The binder, a nanobody, covered a surface of adenylate kinase isoenzyme 5-like (from Amniota) made up of a short β-strand, the helices around it and several loops. This surface offered exposed backbone groups for hydrogen bonding, along with charged and aromatic side chains.

Target sequence: MVDTGETFDTGSDYEDQGDDQFNVFGEDTVGGFMEDLRKYKIIFMIGGPGSGKGTQCRKLVEKYGLTHLSTGELLRRELASGSERSKVISDVMDRGDPAPSGIILELLREAMVASLSNTQGFLIDGYPREVKQGEEFGRRIGGPHLVICMDCSADTMTNRLLRRSQSGPGADDTPKAIAKRLEAYYRVSIPVIAYYEPKTRLHKINAEGTPEEVFLQLCAAMDSIF

Starting nanobody: QVQLVESGGGVVQPGRSLRLSCAASGSNFGRYIMGWYRQAPGKQRELVASIRKFPDITNYADSVKGRFTISRDNSKNTMYLQMNSLKPEDTAVYYCYAKEPGGSVGYPRPEKIYWGQGTQVTVSS

Predicted complex (target, then binder):
């Protein structure tokens, strides 16, 4: 059962990247990688808590060979790294403020560049959280080529979140907390969707069905650009 | 889960051409990044050329640029390496490979690379 064709070179495909902030601030490096990144399809995934977004992202990665980039995960990893940037992020987030947009874009770009040799495209989740971020992403990187909106009712998302909280102690998904998370989601997503709808291919996916029914709709949307 | 079988190797004189083929079996042929490595006696495997469908990109080692051309025919699940103007230093075992692309940052998974059995190319007078 062992795959004997696995690598003869034990070199890690994950490399600890140096903390070279001059490359992040330099325009020449961005310019070179801008051309390379522009060859790749970039998909934004928009969906509320409890919409099934995480499940669908995993399925899309498996089927289309995409690199899934979650801004929440990128921030969490940066915070754990102890970098100078992590201290800035920690200070801002300790105050209850959102992480700086410039840092989030840096993290996205760095992760995209690191993946170029091993990806068929990018599935970006948790970004943008405001129209200005989307404008800056388009200017600095390009795309998106597709925006997917996981569309389901607040009731469906609430019920899915309540079921999830019953399966784990200490979950923060009380009914009041859920309502607050949904309100925040709509506040962020409505202007972003309105911004992209006239500018790019945008698909509203009915996320009420089973994971398999939802995935079929997603495949149809993906096949429009792959 | 994909199996790869190379063919088309042989012994040729310098300046001549060969065409290698790599037939793939298994599901989802189009998702893989594919290409050729070669290994000369006593040397490590080195990348010769790679091709992917999305984006439609080919890459070549400097030592073969302008002489070798990689292509794929997805309807036949087959990849090709056209090798022109062959030199003695091109002598090696040529392996086709397929690599699973993608993943989630923060959730590392082992890189999966599938290899063919190799086909010998010998360039000598």
């Amino acid at each position: 059962m062992v795959d004997t064709g696995e690598t003869f070179d034990t070199g890690s495909d994950y490399e600890d990247q140096g903390d070279d902030q001059f490359n992040v601030f330099g325009e020449d490096t961005v310019g070179g990688f801008m051309e390379d990144l522009r060859k790749y399809k970039i998909i934004f995934m928009i969906g509320g808590p409890g919409s099934g977004k995480g499940t669908q992202c995993r399925k899309l990665v498996e089927k289309y060979g995409l690199t899934h980039l979650s801004t929440g995960e990128l921030l969490r990893r940066e915070l754990a790294s102890g970098s100078e940037r992590s201290k800035v992020i920690s200070d801002v987030m300790d105050r209850g403020d959102p992480a700086p947009s410039g840092i989030i874009l840096e993290l996205l770009r760095e992760a995209m560049v690191a993946s170029l040799s091993n990806t068929q495209g990018f599935l970006i989740d948790g970004y943008p959280r405001e129209v200005k971020q989307g404008e800056e992403f388009g200017r600095r990187i390009g795309g998106p080529h597709l925006v997917i909106c996981m569309d389901c009712s607040a009731d469906t998302m609430t019920n899915r979140l309540l079921r999830r909280s019953q399966s784990g102690p200490g979950a923060d998904d009380t009914p009041k907390a859920i309502a607050k998370r949904l309100e925040a989601y709509y506040r962020v997503s409505i202007p972003v969707i309105a911004y992209y709808e006239p500018k790019t291919r945008l698909h509203k996916i009915n996320a009420e069905g089973t994971p398999e029914e939802v995935f079929l709709q997603l495949c149809a949307a993906m096949d429009s650009i792959f | 889960q994909v199996q790869l079988v190379e063919s088309g190797g042989g012994v040729v004189q310098p300046g001549r051409s060969l065409r290698l083929s790599c037939a793939a079996s298994g599901s989802n042929f189009g998702r893989y990044i594919m290409g050729w490595y070669r290994q000369a006696p006593g040397k490590q495997r080195e990348l010769v050329a790679s091709i992917r469908k999305f984006p439609d990109i080919t890459n070549y080692a400097d030592s073969v640029k302008g002489r070798f051309t990689i292509s794929r025919d997805n309807s036949k699940n087959t990849m090709y390496l056209q090798m022109n103007s062959l030199k003695p230093e091109d002598t090696a075992v040529y392996y086709c490979y397929a690599k699973e692309p993608g993943g989630s940052v923060g959730y590392p998974r082992p890189e999966k690379i599938y290899w063919g059995q190799g086909t010998q190319v010998t360039v000598s007078s």

Numbering is sequential along each chain and follows no antibody scheme. Residues belong to the binder unless identified as the target's. Each trial altered the best design so far, called the parent sequence. All structures and outcomes were computational predictions, and none was checked by experiment.

## Trial 1: Gly30Val/Arg52Leu/Pro101Asp

One substitution fell in each complementarity-determining region (CDR). Gly30 in CDR1 had grazed target Gln120. Arg52 in CDR2 had hydrogen-bonded to target Tyr40 and the backbone of target Leu116 and Thr119, while Pro101 in CDR3 had rested against target Gly65, Thr119 and Gln120.

The variant ranked far lower and could not be placed reliably on the target. Leucine cannot reproduce arginine's side-chain hydrogen bonds, although either accompanying substitution may also have been harmful.

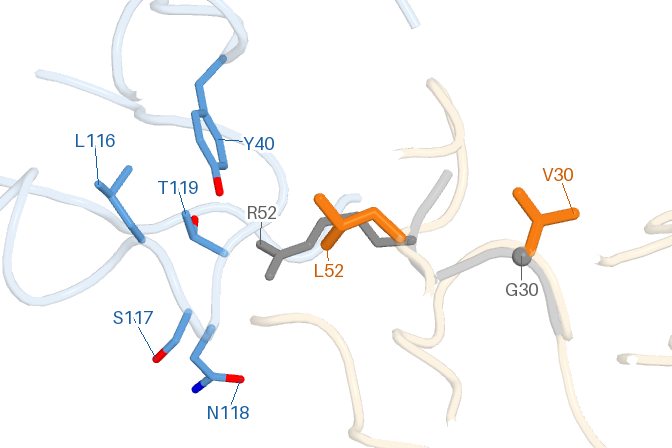
Arg52Leu and Gly30Val are shown with target Tyr40 and Leu116 to Thr119, with old side chains gray, new ones orange and target residues blue. These views use one predicted model apiece and draw its polar contacts as dashes; only those that persist from model to model count as bonds in the text.

## Trial 2: Arg109Lys

Arg109 in CDR3, here exchanged for lysine, had formed a salt bridge with target Glu62. Predicted affinity hardly changed, and the parent sequence was kept. Lysine found no lasting contact, and in the shifted pose Arg31 also lost its salt bridge to target Glu62. These charge pairs apparently contributed little, as is common on solvent-exposed surfaces.

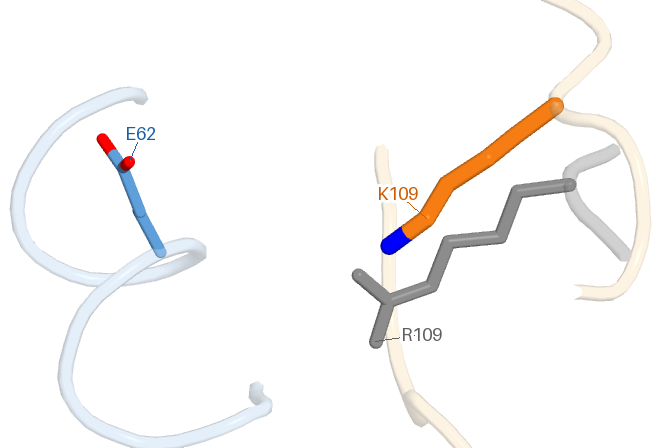
Arg109Lys is shown with target Glu62.

## Trial 3: Ile33Glu/Arg52Ala/Phe54Tyr

Ile33 in CDR1 had lain against target Asn118. In CDR2, Arg52 had bonded to target Tyr40, Leu116 and Thr119, and Phe54 had contacted target Gln120 and Phe226.

This combination came out far behind in the prediction, with no dependable binding geometry. Removal of Arg52 was again a plausible cause, but its effect could not be separated from the others, including the new charge at position 33.

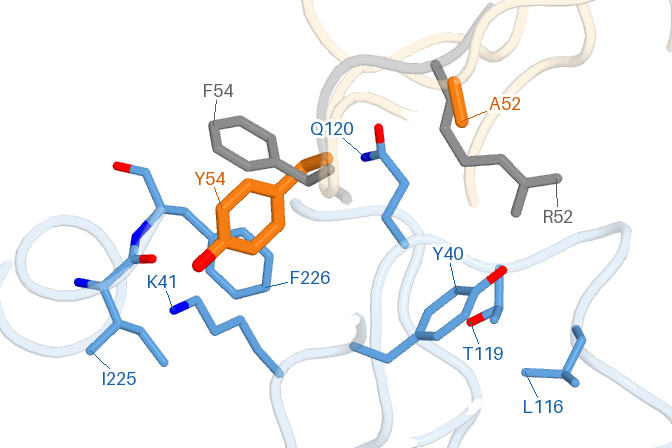
Phe54Tyr and Arg52Ala appear with target residues including Tyr40, Leu116, Thr119, Gln120 and Phe226.

## Trial 4: Glu111Thr

Threonine replaced Glu111, a CDR3 residue without a stable partner on the target. The variant ranked about level with the parent sequence and was not adopted. Thr111 only brushed target Tyr14, Asp16 and Asn118. As the binder moved, Lys99 gained a hydrogen bond to the backbone of target Ser117 and Ile33 met target Thr119, while Arg109 lost its salt bridge, all with no evident net benefit.

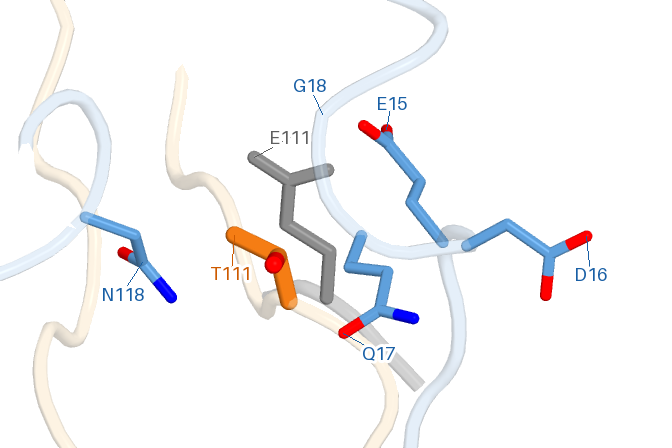
Glu111Thr is shown with target Glu15 to Gly18 and Asn118.

## Trial 5: Phe54Tyr/Gly106Ser/Tyr107Phe

Phe54 had packed against target Gln120 and Phe226. In CDR3, Gly106 had lightly touched target Glu73 and Arg77, and Tyr107 had just reached the same glutamate.

Predicted affinity rose, and all three substitutions entered the parent sequence. Tyr54 kept the existing packing, Ser106 skimmed target His68, Ser70 and Glu73, and Phe107 settled against target Arg58 and Val61. Nearby, Val105 gained contacts with target Ser70 and Glu73. Better seating of CDR3 was a reasonable explanation, though this trial could not apportion the credit.

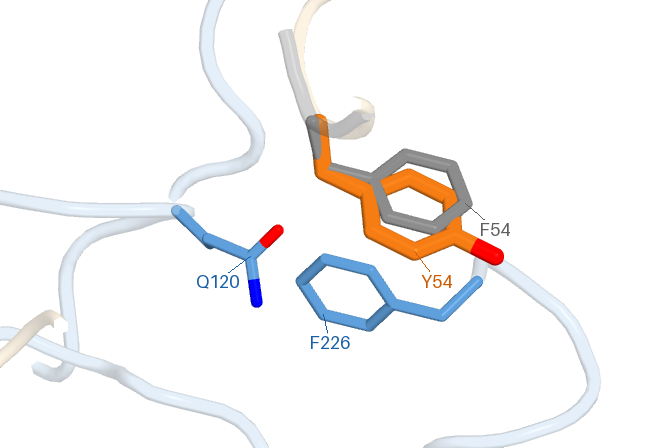
Phe54Tyr is shown with target Gln120 and Phe226.

## Trial 6: Pro101Gly

Glycine replaced Pro101, which had rested on target Gly65, Thr119 and Gln120. The variant came out far ahead in the prediction and became the parent sequence.

Gly101 itself made only faint contacts, but the binder repositioned. Asn28 now hydrogen-bonded to the backbone of target Glu62, while target Gln120 gained a bond from the Gly30 backbone and packing from Ile33. A few contacts were lost, including that of Pro55 with target Lys39. Proline restricts backbone angles, so glycine probably let CDR3 lie along the target strand while CDR1 fitted more closely.

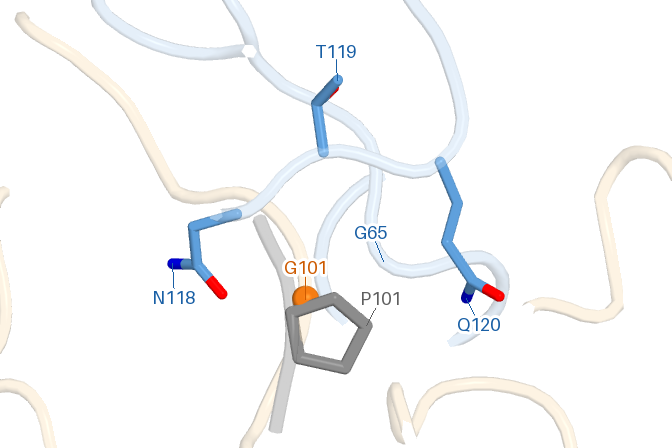
Pro101Gly appears with target Gly65, Asn118, Thr119 and Gln120.

## Trial 7: Glu111Gln

Glu111, still without a persistent target contact, was changed to its neutral amide counterpart. Predicted affinity increased, and the substitution was carried forward.

Gln111 grazed target Asp28 and Asn118. In the adjusted pose, Lys99 hydrogen-bonded to target Asn118, and Arg52 gained a bond to the backbone of target Ser117 while losing a salt bridge to target Asp28. Removing a negative charge near that aspartate may have helped. However, threonine had also removed the charge without benefit, so glutamine's shape or the intervening substitutions probably mattered too.

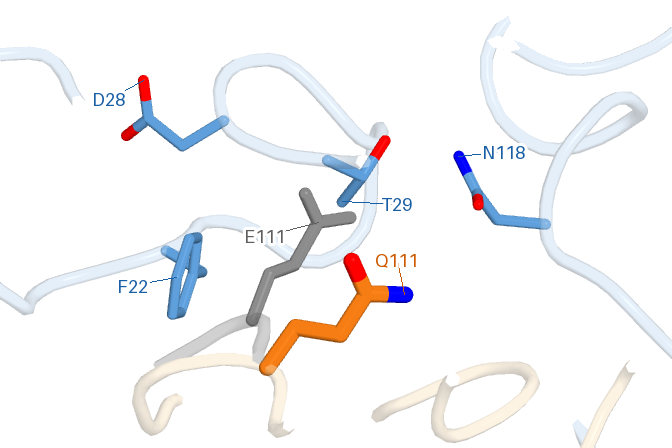
Glu111Gln is shown with target Phe22, Asp28, Thr29 and Asn118.

## Trial 8: Arg52Ile/Lys99Ile/Tyr114Asn

Arg52 had hydrogen-bonded to target Tyr40 and the backbone of target Leu116, Ser117 and Thr119. In CDR3, Lys99 had bonded to target Asn118 and the backbone of target Val30 and Ser117, whereas Tyr114 had no regular partner.

The variant was far inferior by the score, and its placement was uncertain. Isoleucine at both 52 and 99 presumably dismantled the polar network around the target loop. Every variant lacking Arg52 had fared badly, although none changed it alone.

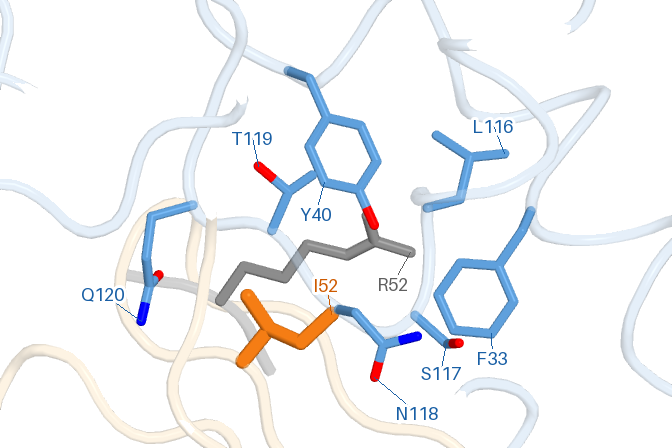
Arg52Ile appears with target Phe33, Tyr40 and Leu116 to Gln120.

## Trial 9: Tyr54Leu

Tyr54, here changed to leucine, had nestled against target Tyr64, Gln120 and Phe226, with its backbone hydrogen-bonded to that glutamine. Predicted affinity fell, and tyrosine was retained. Leucine held only target Phe226, and the shifted binder lost further packing, including that of Leu47 on target Gly32 and Ser50 on target Phe33. Hydrophobicity alone seemed insufficient where a broad, flat ring had spanned the site.

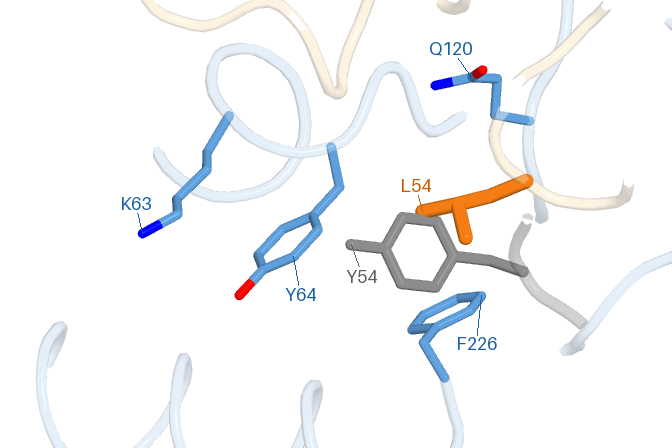
Tyr54Leu is shown with target Lys63, Tyr64, Gln120 and Phe226.

## Trial 10: Ser106Gly

Ser106, which had only glancing contacts with target His68, Ser70 and Glu73, was returned to glycine. The variant ranked far lower, so serine stayed.

Gly106 just reached target Arg77. The pose moved, separating Ile33 from target Gln120 and Leu47 from target Gly32 and Phe33. Serine's own contacts hardly explained so large an effect, and it may instead have steadied the shape of CDR3. The flexibility that seemed useful at position 101 was apparently costly here.

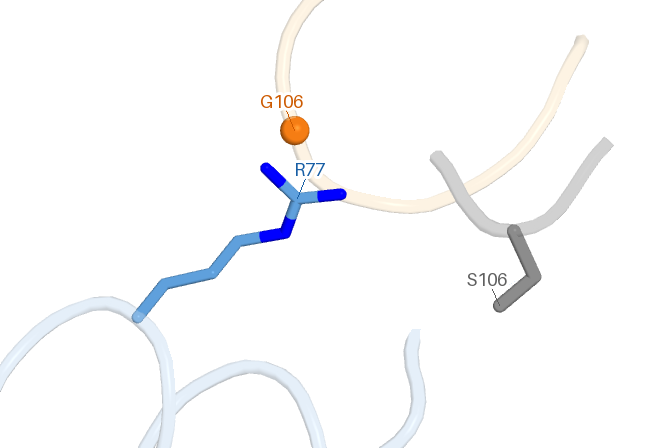
Ser106Gly is shown with target Arg77.

## Trial 11: Ile57Thr

Threonine replaced Ile57 in CDR2, which had leaned on target Lys39 and Tyr40. The two designs came out about even in the prediction, leaving the parent sequence unchanged. Thr57 touched those residues and target Glu35 only lightly, and Arg52 lost its packing on target Gln120. Pro55, however, picked up target Lys39, perhaps compensating.

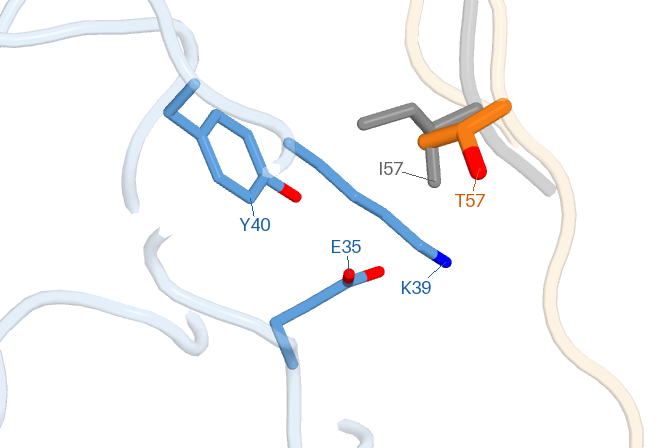
Ile57Thr appears with target Glu35, Lys39 and Tyr40.

## Trial 12: Tyr54Phe/Pro110Asn/Tyr114Gln

Tyr54 had engaged target Tyr64, Gln120 and Phe226. In CDR3, Pro110 had brushed target Gln21, and Tyr114 had made no sustained contact.

The variant was inferior by the score and was set aside. Phe54 preserved the ring packing, but its backbone bond to target Gln120 was absent in the shifted pose. Asn110 grazed target Asp19, and Gln114 remained unengaged. The missing bond or the loss of proline's rigidity could have been responsible, so the tyrosine hydroxyl was not shown to be essential.

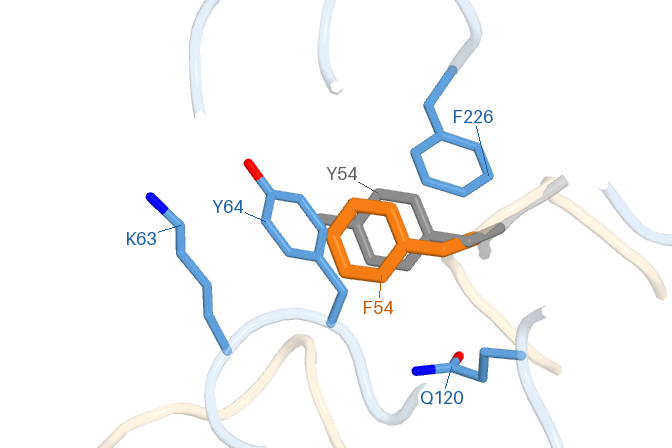
Tyr54Phe is shown with target Lys63, Tyr64, Gln120 and Phe226.

## Trial 13: Arg31Ser

Arg31 in CDR1, here shortened to serine, had lain against target Glu62 and bonded through its backbone to target Gln120. Predicted affinity decreased sharply, and arginine was kept.

Ser31 preserved the backbone bond and contacted target Tyr64, but the binder shifted, pulling Ile33 and Leu47 off their target partners. Since the salt bridge had seemed dispensable in trial 2, arginine's length and packing may have mattered more than its charge.

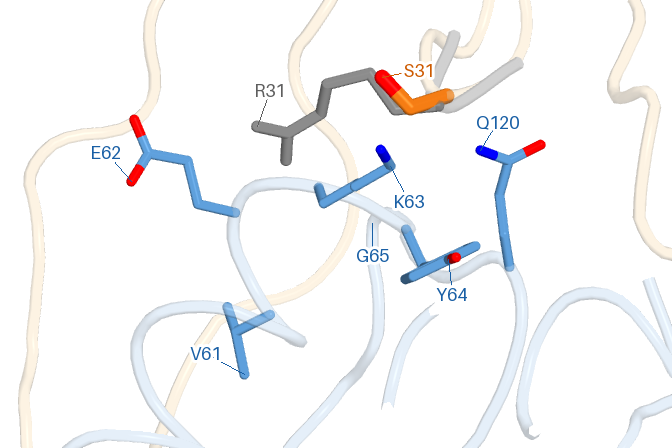
Arg31Ser appears with target Val61 to Gly65 and Gln120.

## Trial 14: Tyr54Gln

Glutamine replaced the Tyr54 ring that had spanned target Tyr64, Gln120 and Phe226. The variant came out far behind in the prediction and was discarded. Gln54 left these partners for target Lys41, while Asn28, Leu47 and Ser50 lost contacts elsewhere. The penalty exceeded that for leucine, suggesting that the site needed nonpolar surface as well as a suitable shape.

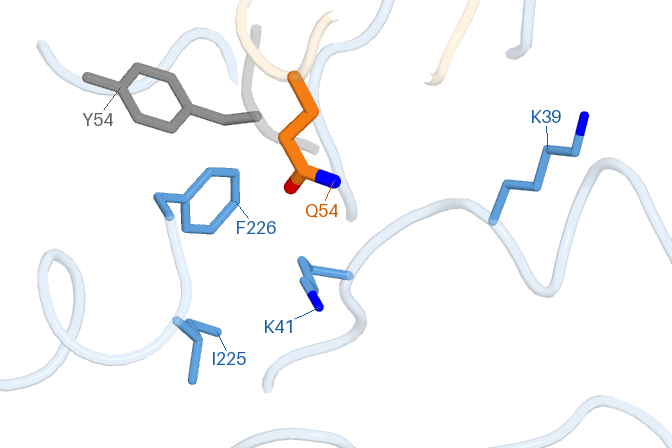
Tyr54Gln is shown with target Lys39, Lys41, Ile225 and Phe226.

## Trial 15: Tyr54Arg/Gly102Met/Gly103Thr

Tyr54 had occupied its site beside target Tyr64, Gln120 and Phe226. In CDR3, backbone-to-backbone hydrogen bonds had joined Gly102 to target Gly65 and Asn118, and Gly103 to target Leu66 and His68.

The variant ranked far lower, and the parent sequence stood. No trustworthy pose emerged. Side chains at 102 and 103 may have obstructed the close approach of the two backbones, and arginine may have suited the aromatic site poorly, but these effects were not separated.

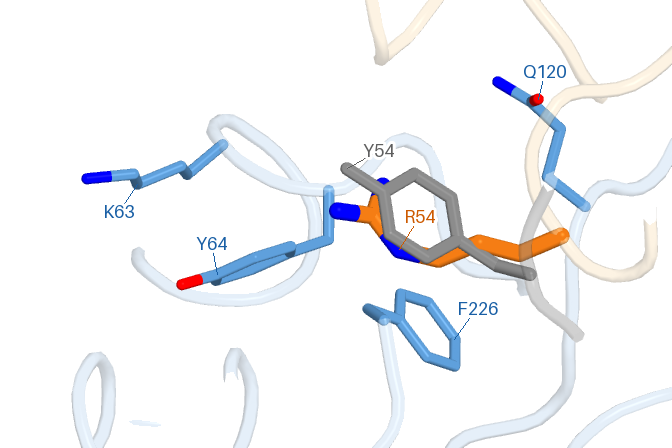
Tyr54Arg appears with target Lys63, Tyr64, Gln120 and Phe226.

## The resulting design

The best design overall came from trial 7. It carried Phe54Tyr/Pro101Gly/Gly106Ser/Tyr107Phe/Glu111Gln, ranked far higher than the starting nanobody and had a confidently predicted interface.

Final sequence: QVQLVESGGGVVQPGRSLRLSCAASGSNFGRYIMGWYRQAPGKQRELVASIRKYPDITNYADSVKGRFTISRDNSKNTMYLQMNSLKPEDTAVYYCYAKEGGGSVSFPRPQKIYWGQGTQVTVSS

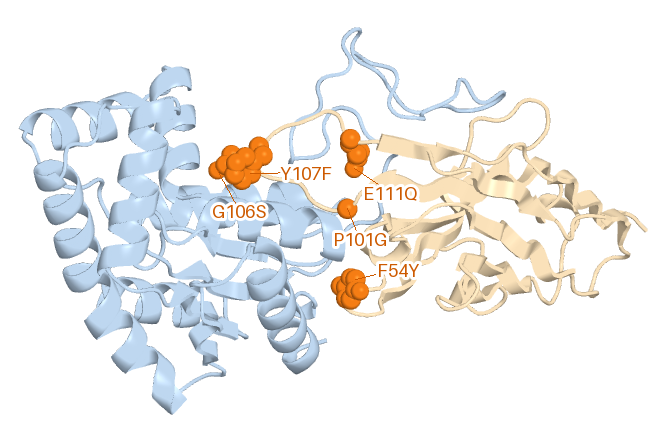
The whole final complex is shown with the target pale blue, the binder pale orange and side chains that differ from the start as orange spheres.

Against this target, the predictions favored a CDR3 whose backbone paired with the target segment from Gly65 to His68, using Gly102, Gly103 and Val105. Glycine was preferred to proline at 101, serine to glycine at 106, and glutamine to glutamate at 111, although none made much direct contact. The long hydrogen-bond donors Arg52 and Lys99 held the target from Leu116 to Thr119. Position 54 was best served by an aromatic ring, tyrosine in the top design, against target Tyr64, Gln120 and Phe226, and position 31 by a long arginine against target Glu62. Phe107 added packing on target Arg58, and framework residues Tyr37 and Leu47 covered target Val30 to Phe33.

Lysine at 109 and threonine at 57 were tolerated. The predictions disfavored a nonaromatic residue at 54, a short serine at 31 and glycine at 106. On the weaker evidence of combined substitutions, they also argued against nonpolar replacements for Arg52 and Lys99, and against added bulk at Gly102 and Gly103.